The target is UPF0102 protein CMJ74_08295, from unclassified Planctomycetaceae.

Target sequence: MQWSWRRFFSSTRTLGQRGEAVAARFLRKKGYRIVARSHRSALGELDLVAVDPRDRRGPTLVFVEVKTRSGHSLGFPEEAVGQKKQLKLGRLALQYLIRYQLSETPSRFDVVAVLWPGDSGKPAVTHFEDAFDWPVDIS

Starting antibody Fv, numbered sequentially along each chain: VH: EVQLQQSGAELARPGASVKLSCKASGYTFTDGAIQWVKQRPGQGLEWIGAILTGDGDTRYIQNFKGKATLTADKSSSTAYMQLSSLASEDSAVYYCARTPLNTRSKALAYWGQGTSVTVSS VL: DIVMTQSPASLSMAIGEKVTIRCITSTDIEDLLNWYQQKPGEPPKLLISEAITLQPGVPSRFSSSGYGTDFVFTIENMLSEDVADYYCLQSKKLPYTFGGGTKLEIK

All structures and binding outcomes here were predicted computationally, and none was measured.

Mutating VH Arg59 to Glu reduced predicted binding. The arginine had rested against target Trp5, and the variant yielded no reliable pose. A shorter, negatively charged side chain was probably a poorer partner for the electron-rich tryptophan ring.

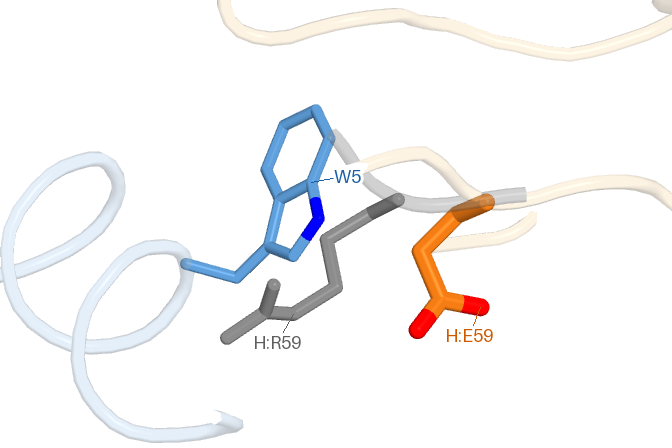
VH Arg59 to Glu near target Trp5, with the old side chain gray, the new one orange and target residues blue. Each close-up shows one of several predicted models, with close polar atoms joined by dashes; a bond that most other predictions lack is treated as absent in the text.

A variant combining VH Leu101 to Ile, VL Thr53 to Met and VL Tyr96 to Ile was predicted to bind worse. In the parent sequence, VH Leu101 and VL Tyr96 touched target Phe8 and Phe9, respectively, while VL Thr53 lay along the target strand at Ile34, Val35 and Ala36. The replacements were all hydrophobic but differently shaped. Without a trustworthy pose, the loss could not be traced to any one of them.

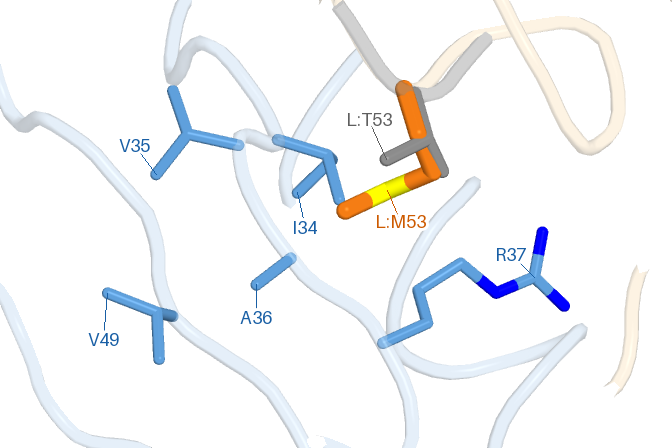
VL Thr53 to Met, overlaid on the parent pose beside target Ile34, Val35, Ala36 and Arg37.

Predicted binding fell with VH Ala33 to Asn, VH Ala50 to Val and VL Glu50 to Phe. The small alanines had fitted against the target's aromatic rings, VH Ala33 on Phe8 and Phe9 and VH Ala50 on Trp5. VL Glu50 had formed a salt bridge and a backbone hydrogen bond with target Arg37. Crowding the rings or removing the charge could have been responsible, but the variant's placement was uncertain.

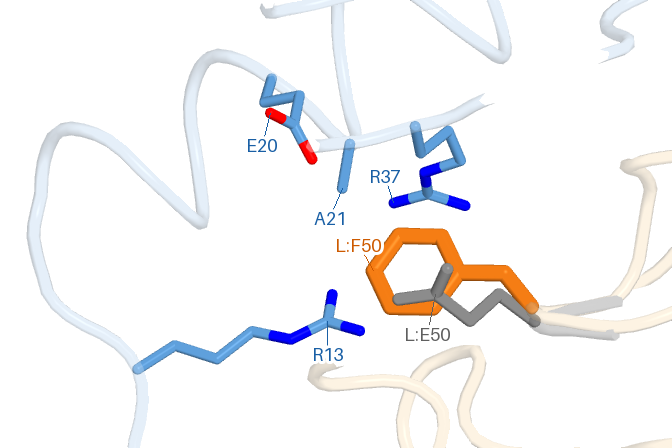
VL Glu50 to Phe, overlaid on the parent pose near target Arg13, Glu20 and Arg37.

Together, VH Gly32 to Tyr, VL Asp31 to Asn and VL Glu50 to Gln were predicted to weaken binding, and no dependable pose emerged. VL Asp31 had formed salt bridges with target Arg13 and Arg37, and VL Glu50 with Arg37. Amides keep the shape of these acids but lack their charge, a plausible cause of the loss. VH Gly32 had only grazed target Phe8, though a bulky tyrosine there could also have interfered.

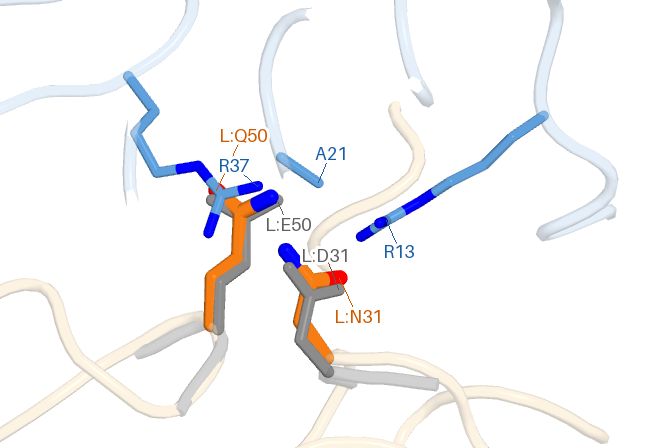
VL Asp31 to Asn and VL Glu50 to Gln, overlaid on the parent pose near target Arg13 and Arg37.

VH Arg59 to Phe left predicted binding essentially unchanged, and the parent sequence was kept. Phenylalanine lay against target Trp5 as arginine had. Considered alongside the glutamate variant, this suggested that a broad, flat group sufficed here and a positive charge was optional.

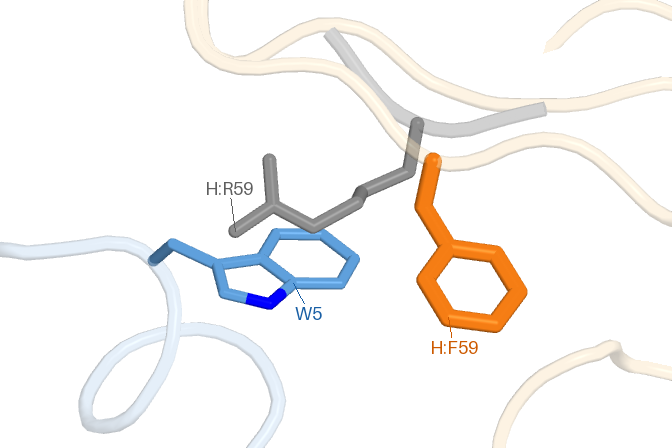
VH Arg59 to Phe beside target Trp5.

The pairing of VH Thr58 to Val and VL Tyr96 to Leu was predicted to bind worse and could not be placed reliably. VH Thr58 had made a backbone hydrogen bond with target Trp5, which valine could in principle retain. VL Tyr96 had contacted target Phe9, so losing its ring was a candidate explanation, although neither mutation was tested alone.

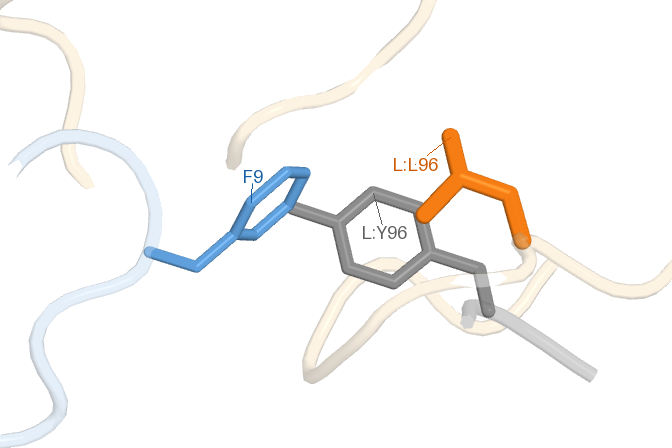
VL Tyr96 to Leu near target Phe9.

VH Arg104 to Asn, in CDR-H3, greatly improved predicted binding, and this variant became the parent sequence. The arginine had merely brushed target Gln17. Asparagine settled against Gln17 and hydrogen-bonded to it and to target Glu20 and Ser38. Its compact amide, both a donor and an acceptor, apparently suited this polar patch, and removing a positive charge may also have helped on an arginine-rich surface. Elsewhere, VH Thr99 and Lys106 gained packing on target Phe8, while some contacts with target Trp5, Phe9 and Ser11 were lost.

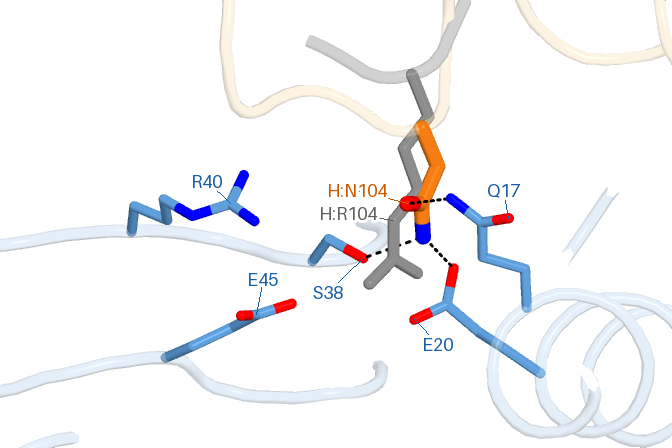
VH Arg104 to Asn among target Gln17, Glu20, Ser38, Arg40 and Glu45.

The variant carrying VH Ala33 to Pro, VH Gly54 to Ala and VH Asn102 to His was predicted to bind better, and all three mutations were carried forward. VH Pro33 reached target Phe8 and Phe9, where alanine had by then touched only Phe8. VH Asn102 had contacted only target Arg40. Histidine hydrogen-bonded to the Arg40 backbone, packed against target His39 and Arg99, and also hydrogen-bonded to Arg99, as a ring with polar nitrogens can. VH position 54 made no lasting contact before or after, and VH Asn104 let go of target Gln17. The proline and histidine were plausible contributors, but their shares could not be separated.

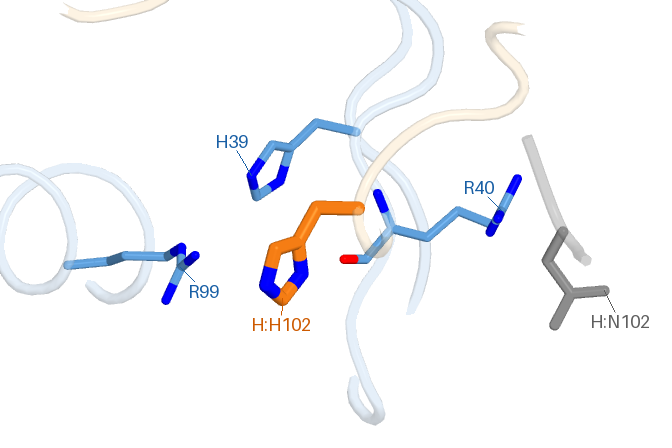
VH Asn102 to His near target His39, Arg40 and Arg99, with the earlier binder overlaid on the new pose.

With VH Asn104 to Asp and VL Leu94 to Ile, predicted binding was about the same, so neither was retained. In this parent, VH Asn104 hydrogen-bonded to target Ser38 and Arg40. Aspartate exchanged those bonds for a salt bridge with Arg40 but sat near the negatively charged target Glu45, and these effects may have cancelled. VL Ile94 touched target Trp5 and Phe9 just as leucine had.

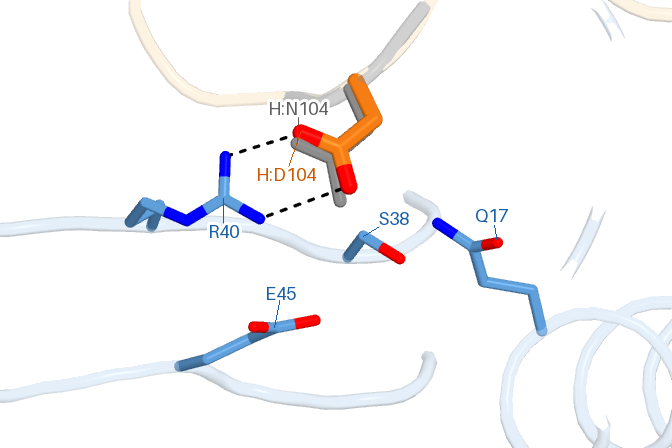
VH Asn104 to Asp near target Ser38, Arg40 and Glu45.

Reverting VH Pro33 to Ala while mutating VH His102 to Phe lowered predicted binding, and the pose shifted. The alanine kept target Phe8 but lost Phe9. VH Phe102 leaned on target Trp3 and Arg40, without histidine's hydrogen bonds or its contacts with target His39 and Arg99. A ring alone seemed insufficient there, although the loss of proline may have mattered too.

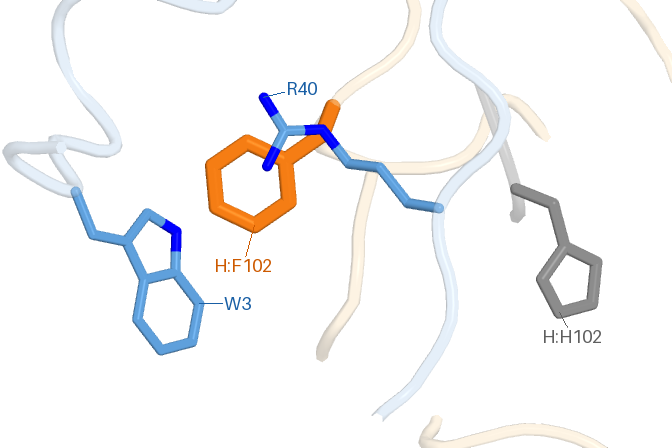
VH His102 to Phe near target Trp3 and Arg40, with the earlier binder overlaid on the new pose.

A variant with VL Asp31 to Ser and VL Pro56 to Arg was predicted to bind far worse and had no credible pose. Serine could not replace the aspartate's salt bridges with target Arg13 and Arg37. VL Pro56 had rested on target Tyr100, and arginine brought a long, positive side chain toward an already basic surface. Either mutation could have caused the drop.

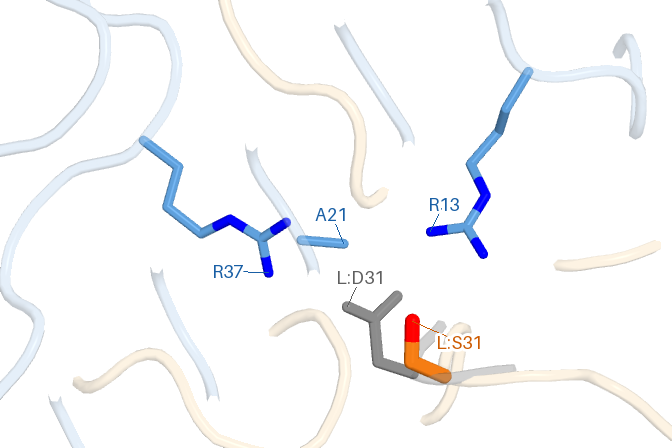
VL Asp31 to Ser near target Arg13 and Arg37.

Shortening VL Glu50 to Asp reduced predicted binding. Glutamate had packed against target Arg37, whereas aspartate hardly reached it. Because the charge was preserved, side-chain length appeared to matter in its own right.

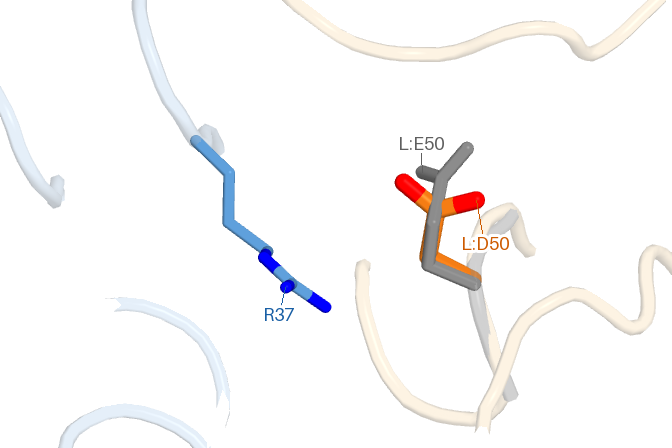
VL Glu50 to Asp beside target Arg37.

VL Lys93 to Ser made little difference to predicted binding and was not kept. Neither side chain held a steady contact with the target. Neighboring VL Lys92 regained a backbone hydrogen bond with target Ser11, without evident benefit.

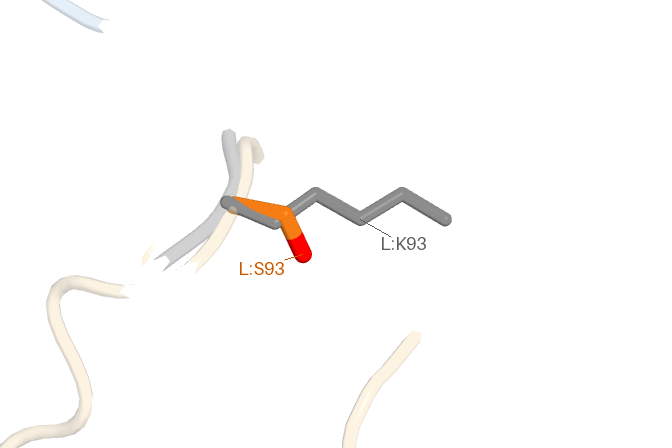
VL Lys93 to Ser, with no target residue near enough to show.

VL Leu54 to Phe together with VL Tyr96 to Phe improved predicted binding, and both were retained. VL Phe54 preserved the backbone-to-backbone hydrogen bond with target Ile34 and added packing against target Arg33, a suitable partner for an aromatic ring. The pose shifted, with VL Phe96 meeting target Phe8 where tyrosine had met Phe9. VH Gln35 also switched to Phe8, and VH Asp31 and Pro33 engaged target Trp5. The gain could have come from either mutation or from the rearrangement that accompanied them.

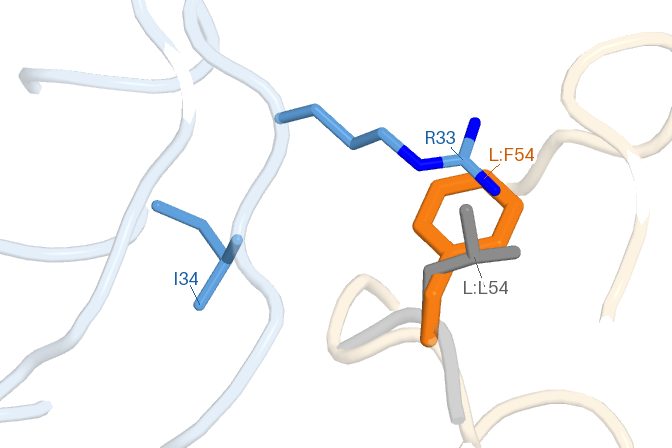
VL Leu54 to Phe beside target Arg33 and Ile34.

That variant was the best overall and was predicted to bind far better than the starting antibody, with a confidently modelled interface. It carried VH Pro33, Ala54, His102 and Asn104, and VL Phe54 and Phe96.

Final sequence: VH: EVQLQQSGAELARPGASVKLSCKASGYTFTDGPIQWVKQRPGQGLEWIGAILTADGDTRYIQNFKGKATLTADKSSSTAYMQLSSLASEDSAVYYCARTPLHTNSKALAYWGQGTSVTVSS VL: DIVMTQSPASLSMAIGEKVTIRCITSTDIEDLLNWYQQKPGEPPKLLISEAITFQPGVPSRFSSSGYGTDFVFTIENMLSEDVADYYCLQSKKLPFTFGGGTKLEIK

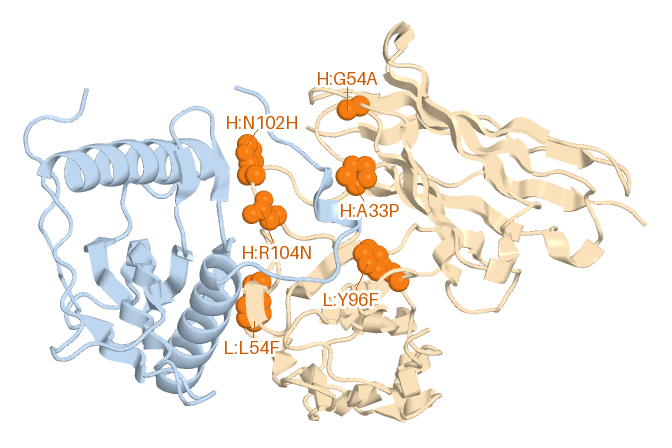
The final complex, with the target pale blue, the binder pale orange and mutated side chains as orange spheres.

For this target, the predictions favored surrounding its Trp5, Phe8 and Phe9 with compact or flat side chains, including VH Pro33, VH Leu52 and an aromatic ring at VL 96. Target Arg13 and Arg37 were best served by VL Asp31, with the longer VL Glu50 reaching Arg37. Along the target strand from Arg33 to Arg37, the favored design combined packing by VL Ile52, Thr53 and Phe54 with backbone hydrogen bonding. Around target Ser38 to Arg40 and Arg99, the predictions preferred hydrogen-bonding side chains: histidine at VH 102 and a short polar residue at VH 104, the source of the clearest single-mutation gain.

They argued against arginine at VH 104, aspartate at VL 50 and, at least in the starting pose, glutamate at VH 59. Neutralizing VL Asp31 or Glu50, removing the ring at VL 96 and putting phenylalanine at VH 102 also looked unfavorable, though each was tested only alongside other mutations.